**Computed single-mutation candidates for a minibinder against a phage head closure protein**

Target, phage head closure protein from Bacillales (possibly one domain of it): MLPSNYRHRIRILEVTIEIDELLQEIEVEKELGYFWADIRTLKGEDIQTAGMEFQKNTFRFIMRYNPAITSKMIIEYQGRRYDIDEIVNDNLRNKTLTIIGRTKLSV
Starting binder, a minibinder of 83 residues: SEIDDRILDVMDEIYAFVNKMHKKLSKKEFDRLVKLEYRMVYALLDGDMKEFRKAFKEAKENFEGFSLSQENLDFIEFLAKNQ

Backbone model:
């Protein structure tokens, strides 16, 4: 019996800007937590097109429903960060979420 | 599937314990618990119930308060029978 595809450990966090005692803007990370997710490509066909930039860097992160996740948060997986483009409550049933995450070009 | 949902329930319960213990354990003890968490989770996802039970027993013996709900224990027994 094969169990499930929720075998990827993802980290979800929010980055905000705060002002320190020297009136400098600093980035503060607020971690929501770690979640087990299934990660799928949008099409499964983005072959090679200049490597993994642009559209090939967009994935579906499928996980247990969690209403605390917002589109202002970031997904981190294996050293890469993904901006959240969309959060879908699958079939509006509060069972699973599909999160569309897109990473940016490095540097 | 309902089986995937139940697997996620077990994984969530294990994670909840590990997260609770983060501030209560030394770094060495916490690192050991995290390794056991990963062993249990990957064994569960791979359907390797012998390895799951081995890691579960080790976690229960070495970390006070580690347990699963009876519902999740019953599900583990179900998986072991149908391995």
């Amino acid at each position: 019996m094969l169990p499930s595809n929720y075998r990827h450990r993802i980290r979800i966090l929010e980055v905000t800007i705060e002002i320190d005692e020297l009136l400098q803007e600093i980035e503060v990370e607020k971690e929501l937590g770690y979640f087990w997710a299934d990660i799928r490509t949008l099409k499964g066909e983005d072959i090679q097109t200049a490597g993994m930039e642009f559209q090939k860097n967009t994935f579906r992160f499928i996980m247990r429903y969690n209403p605390a996740i917002t589109s202002k948060m970031i997904i981190e997986y294996q050293g890469r960060r993904y901006d959240i483009d969309e959060i879908v409550n699958d079939n509006l049933r509060n069972k699973t979420l599909t999160i569309i995450g897109r990473t940016k070009l490095s540097v | 599937s309902e089986i995937d949902d139940r697997i996620l329930d077990v994984m969530d319960e294990i994670y909840a314990f590990v997260n609770k213990m983060h501030k209560k354990l030394s770094k060495k003890e916490f690192d050991r618990l995290v390794k056991l968490e990963y062993r249990m989770v990957y064994a569960l996802l791979d359907g390797d119930m012998k390895e799951f039970r081995k890691a579960f027993k080790e976690a229960k013996e070495n970390f006070e308060g580690f347990s699963l709900s009876q519902e999740n224990l019953d599900f583990i027994e179900f998986l072991a029978k149908n391995q």

The site considered here lies on one face of the target. Strand residues R9, E31, G33, Y34, F35, W36 and R64 form much of it, with P3 and S4 from a helix and L2, Y6, R7 and K95 from loops. Its character is mixed: Y34, F35 and W36 offer aromatic surface, R7, R9, R64 and K95 carry positive charge, and E31 is acidic. Head closure proteins help seal the viral head once DNA has been packaged. Structures and binding effects alike are computed by a model, not measured. Each candidate below changes the current lead, which is at first the starting design.

1. The first candidate carries D5E, in helix 1 of the binder. With this mutation, the complex with the target is predicted to be far more stable than with the starting design. E5 forms a salt bridge with the target's K95, whereas the starting design has no reliable predicted placement, so the contacts of D5 cannot be compared. Both side chains are acidic, but glutamate is longer, and the extra reach may help it meet the lysine. D5E is carried forward as the current lead.

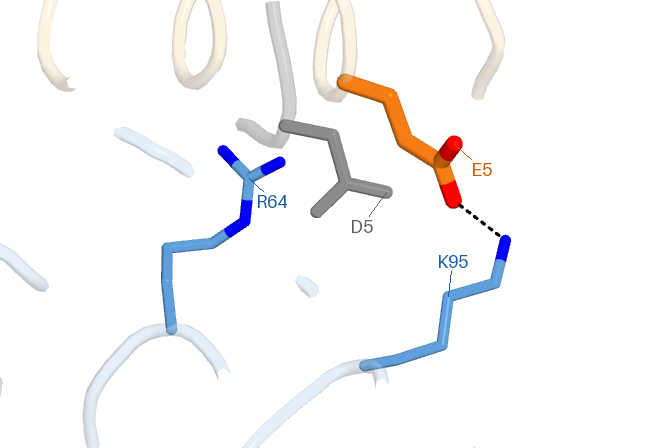
Close-up of D5E, with the old side chain in gray, the new one in orange and the target's R64 and K95 in blue. Dashes in these pictures mark polar contacts in a single prediction; the discussion ignores those that don't recur across predictions.

2. The second candidate carries H22Y, further along helix 1. Its effect on binding is predicted to be strongly unfavorable relative to the current lead. In the lead, H22 hydrogen-bonds to the target's E31 and rests against Y34. With Y22 the model no longer settles on a binding arrangement, so no replacement contacts can be described. Tyrosine is also polar and aromatic; its larger size may be the difficulty, though the contacts do not establish this. The lead keeps H22.

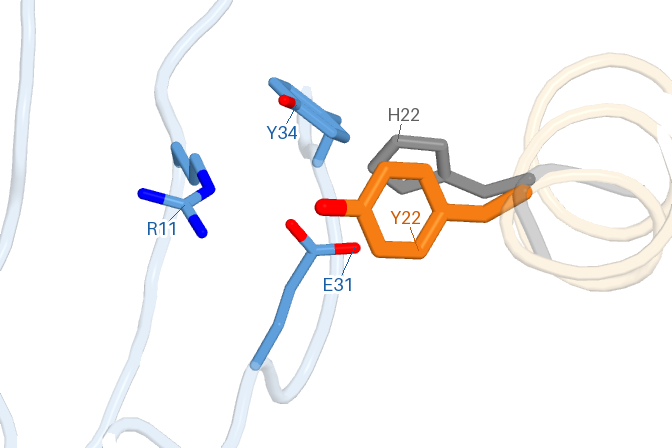
Close-up of H22Y, the variant laid onto the earlier design's pose, with the target's R11, E31 and Y34.

3. The third candidate carries L8D, near the start of helix 1. In terms of binding the target, this mutation is predicted to make the binder far inferior to the current lead. L8 lies against the target's P3, Y6 and R64, and its backbone also hydrogen-bonds to R64. With D8 the predicted placement becomes unreliable. Aspartate is small and charged, so it probably cannot replace the nonpolar surface that leucine offers to P3 and Y6, even with an arginine nearby. L8 stays.

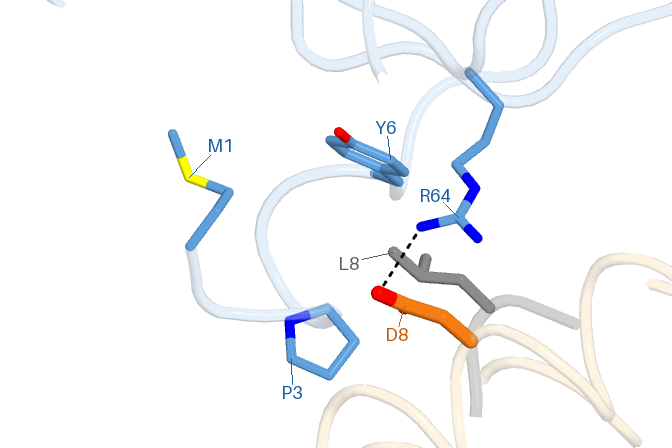
Close-up of L8D, with the target's M1, P3, Y6 and R64.

4. The fourth candidate carries V41I, in helix 2. Against the target, it is a predicted improvement on the current lead. V41 already touches the target's W36, and I41 touches the same residue, so the contact partner is unchanged. Isoleucine is slightly larger and equally nonpolar, which may let it cover more of the tryptophan. V41I is carried forward, and the current lead now holds D5E+V41I.

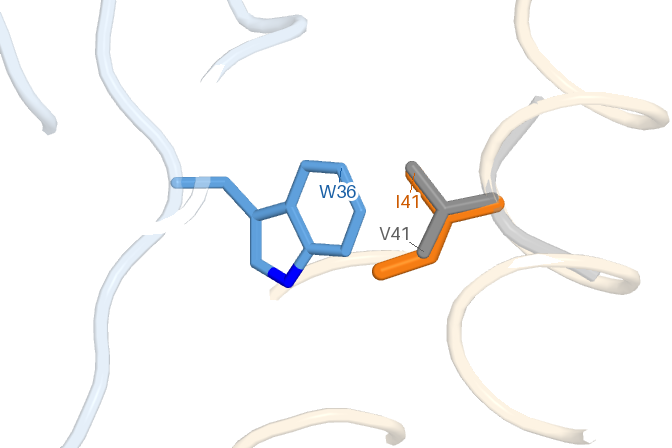
Close-up of V41I, with the target's W36.

5. The fifth candidate carries I41M, at the position just changed. With this mutation, the complex with the target is predicted to be far less stable than the current lead. The contact between I41 and the target's W36 gives way to a model without a dependable placement. Methionine is also nonpolar, so loss of greasy character is not the explanation. Its longer, unbranched side chain may suit the space less well, but the contacts do not show why the effect is so large. I41 is retained.

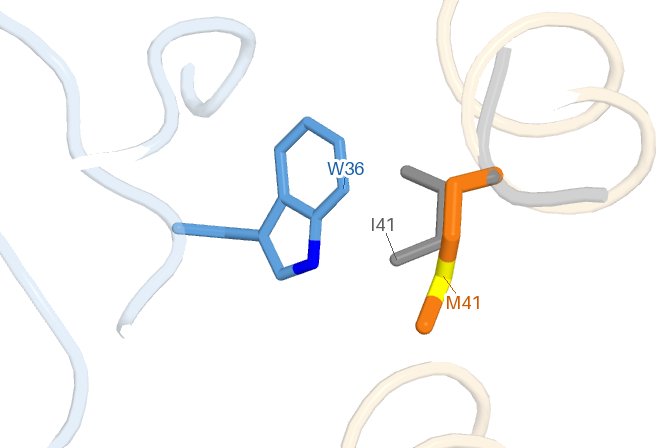
Close-up of I41M, with the target's W36.

6. The sixth candidate carries Y38E, also in helix 2. Its effect on binding is predicted to be strongly unfavorable relative to the current lead. Y38 lies against both R9 and W36 of the target; E38 keeps the contact with W36 but loses the one with R9. The neighboring binder residue E37 also stops packing against R9. The opposite charges of glutamate and arginine evidently do not rescue the design in the model, perhaps because a charged group is a poor substitute for nonpolar surface beside W36. Y38 stays.

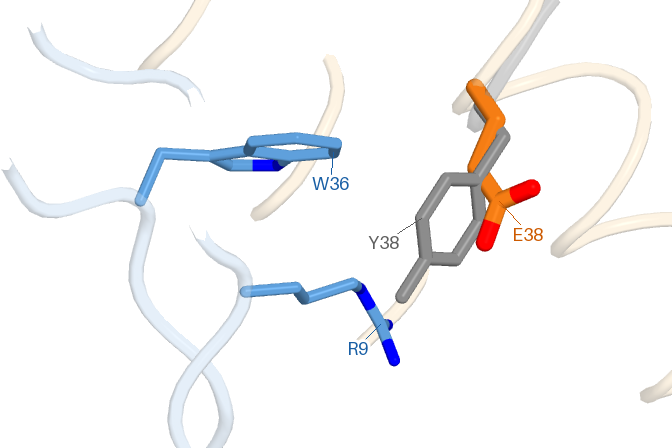
Close-up of Y38E, with the target's R9 and W36.

7. The seventh candidate carries E37F, next to Y38 in helix 2. In terms of binding the target, this mutation is predicted to make the binder far inferior to the current lead. E37 does several jobs at once: it forms a salt bridge with the target's R9, hydrogen-bonds to W36 and lies against both residues. With F37 no trustworthy placement remains. Phenylalanine is aromatic but uncharged, so it cannot supply the salt bridge, and this is a likely part of the loss. E37 is kept.

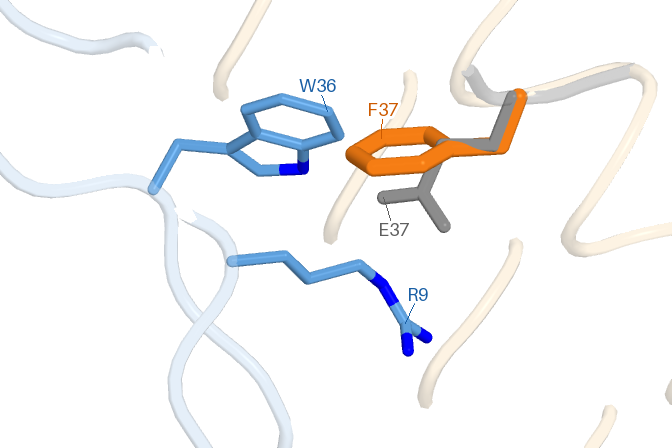
Close-up of E37F, the variant laid onto the earlier design's pose, with the target's R9 and W36.

8. The eighth candidate carries D4S, near the beginning of helix 1. Against the target, it brings no predicted change of note from the current lead. D4 sits against the target's P3, and S4 does the same. Elsewhere, the backbone of L8 gains a hydrogen bond to R64, without a visible benefit to the prediction. Since the contact with P3 survives the loss of charge, the acid at position 4 is probably not essential. The lead keeps D4.

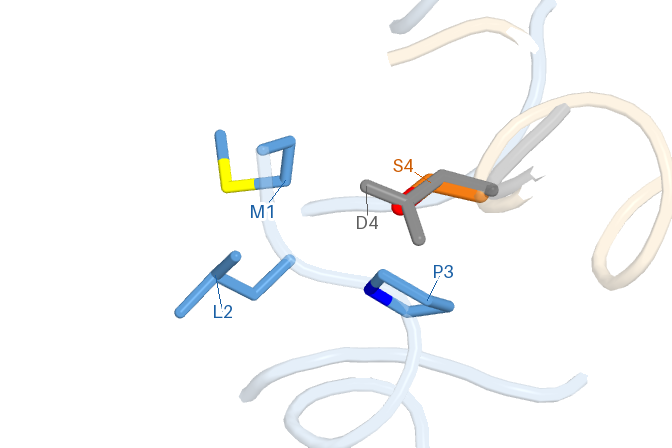
Close-up of D4S, with the target's M1, L2 and P3.

9. The ninth candidate carries V34L, in helix 2. With this mutation, the complex with the target is predicted to be far less stable than the current lead. V34 touches the target's R9, but with L34 the model gives no reliable arrangement. Both side chains are nonpolar, so the difference lies in size and shape; leucine may be too large for the space beside R9. V34 remains in the lead.

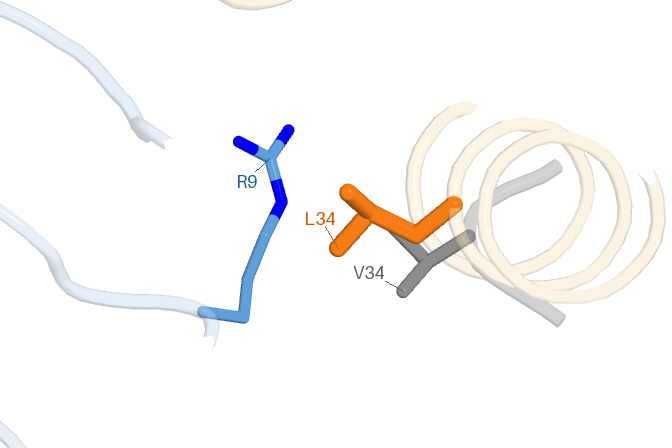
Close-up of V34L, with the target's R9.

10. The tenth candidate carries F30W, near the start of helix 2. Its effect on binding is predicted to be favorable relative to the current lead. F30 makes only marginal contact with the target's R9, whereas W30 lies against Y34. The larger aromatic side chain probably gives this edge of the binder more surface to share with the tyrosine. F30W is carried forward, and the current lead becomes D5E+F30W+V41I.

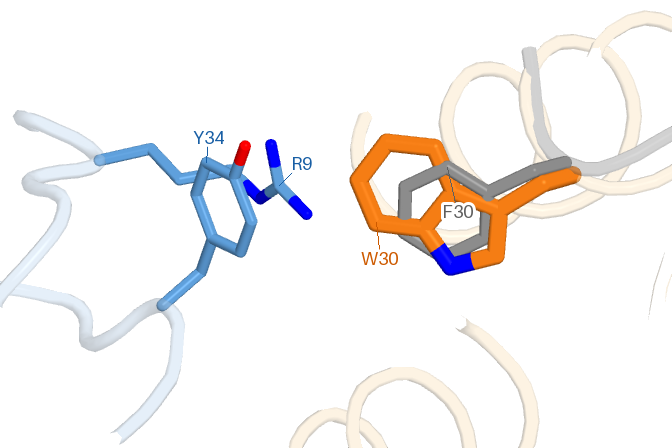
Close-up of F30W, with the target's R9 and Y34.

11. The eleventh candidate carries I41V, restoring the original residue at position 41 while keeping D5E and F30W. In terms of binding the target, this mutation is predicted to leave the binder roughly on par with the current lead. V41 and I41 both lie against the target's W36. The earlier gain from valine to isoleucine is therefore not mirrored by a clear loss here, where W30 is also present. Either compact, branched side chain seems to serve. The lead keeps I41.

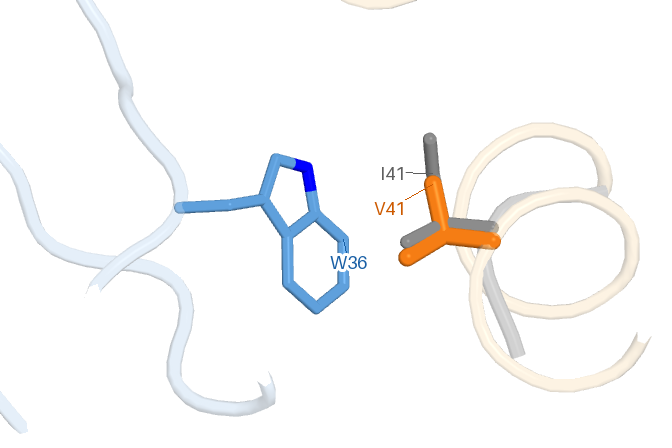
Close-up of I41V, with the target's W36.

12. The twelfth candidate carries Y15T, in the middle of helix 1. Against the target, it is predicted to perform about as well as the current lead. Y15 lies against F35 and W36, while the smaller T15 only grazes Y34 and W36. Binder residue N19 also loses its packing against Y34, but E5 gains a salt bridge with R64. That new charge pairing may offset some of the lost aromatic contact, although the contacts cannot show how the balance is struck. Y15 is retained.

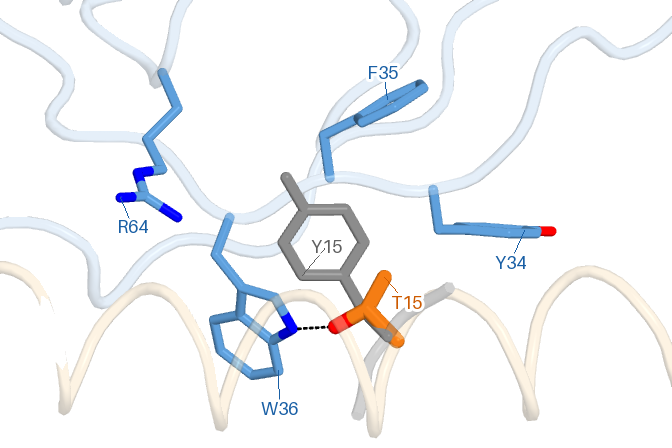
Close-up of Y15T, with the target's Y34, F35, W36 and R64.

13. The thirteenth candidate carries Q70K, in helix 4. With this mutation, the complex with the target is predicted to be about as stable as the current lead. Neither Q70 nor K70 makes a lasting contact with the target. The added positive charge is probably too remote from the interface to matter much. The lead is unchanged.

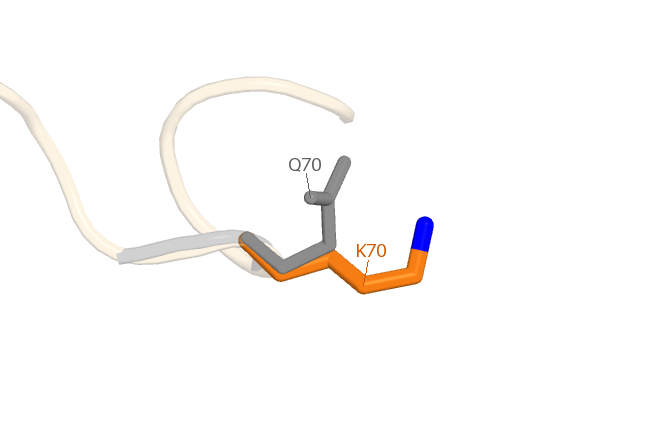
Close-up of Q70K, where no target residue is close enough to be drawn.

14. The fourteenth candidate carries S67G, in the loop before helix 4. Its effect on binding is predicted to be close to null relative to the current lead. S67 has no consistent contact with the target, and neither does G67. Removing the small polar side chain therefore takes nothing evident from the interface. S67 stays.

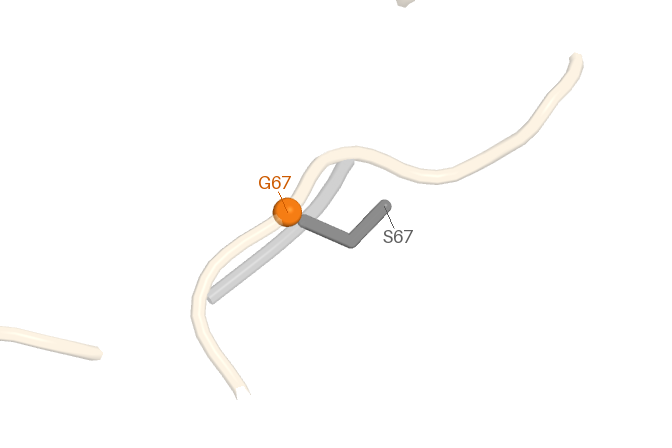
Close-up of S67G, where no target residue is close enough to be drawn.

15. The fifteenth candidate carries Y38I, returning to a helix 2 position examined earlier. In terms of binding the target, this mutation is predicted to make the binder about equal to the current lead. Y38 and I38 both lie against R9 and W36. Isoleucine is neither aromatic nor able to hydrogen-bond through its side chain, so nonpolar bulk appears to be enough here, in contrast to the charged E38. The lead keeps Y38.

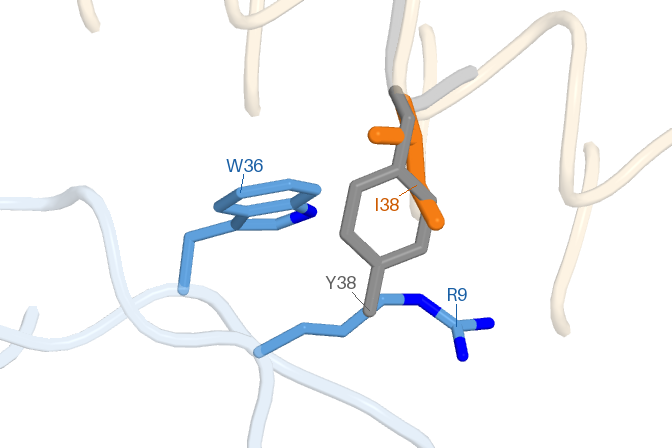
Close-up of Y38I, with the target's R9 and W36.

16. The sixteenth candidate carries F78W, in helix 4. Against the target, little or no change from the current lead is predicted. Neither F78 nor W78 maintains a contact with the target. A larger aromatic side chain can add to an interface only where it meets the partner, which it does not do here. F78 is retained.

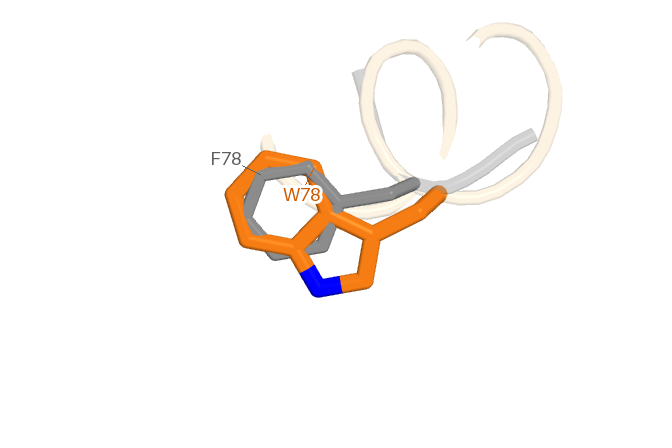
Close-up of F78W, where no target residue is close enough to be drawn.

17. The seventeenth candidate carries I76T, also in helix 4. With this mutation, the complex with the target is predicted to be about as stable as the current lead. I76 and T76 both lack a steady contact with the target, which fits the small effect of exchanging a nonpolar side chain for a polar one. I76 stays.

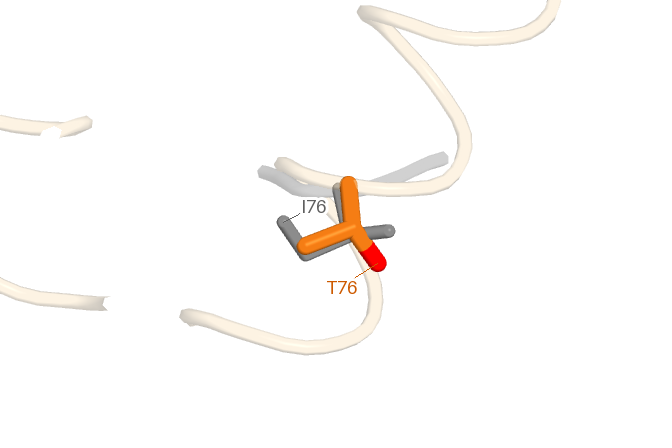
Close-up of I76T, where no target residue is close enough to be drawn.

The overall best design is therefore D5E+F30W+V41I, predicted to bind far better than the starting design. Its modelled interface is confident and runs along helices 1 and 2. Besides the contacts already described, D9 and D12 form salt bridges with the target's R64, and D46 forms one with R7. The side chains of N19 and Y42 hydrogen-bond to the backbone of Y34 and R7, respectively.

Final binder: SEIDERILDVMDEIYAFVNKMHKKLSKKEWDRLVKLEYRMIYALLDGDMKEFRKAFKEAKENFEGFSLSQENLDFIEFLAKNQ

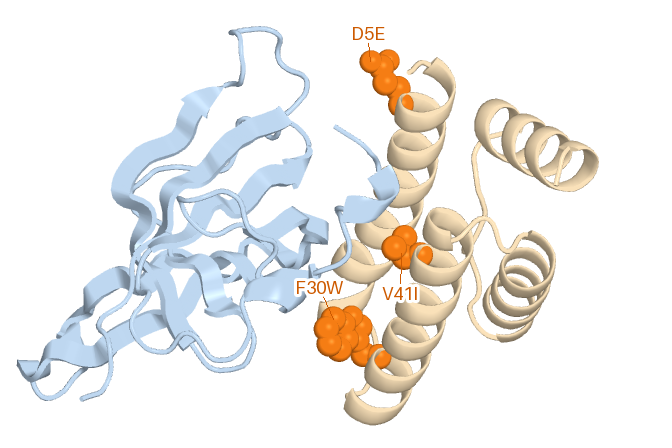
The whole final complex, with the target in pale blue, the binder in pale orange and the side chains that differ from the start shown as orange spheres.

What this target wants from a binder, as far as the predictions favor anything, is a pair of helices that combine nonpolar cover with well-placed acids. Around W36, position 41 favors valine or isoleucine over methionine, and position 38 accepts tyrosine or isoleucine but not glutamate. Near P3 and Y6, position 8 favors leucine over aspartate. Position 30 favors tryptophan over phenylalanine, with Y34 as its partner.

The basic residues call for acids at particular places. Glutamate is favored over aspartate at position 5, near K95, and over phenylalanine at position 37, beside R9. D9, D12 and D46 also pair with arginines in the model, but no mutation tests them. Acids are not welcome everywhere near positive charge, as L8D and Y38E illustrate.

Close fit matters too: valine is favored over leucine at position 34, and histidine over tyrosine at position 22. Positions 4 and 15 look more tolerant, since serine and threonine, respectively, cost little there, though the shifted contacts around T15 leave its role uncertain. The tested changes at positions 67, 70, 76 and 78, away from the target, offer no clear gain. The predictions thus favor keeping the contacts of helices 1 and 2, and avoiding charge in the nonpolar patches or added bulk where the fit already appears close.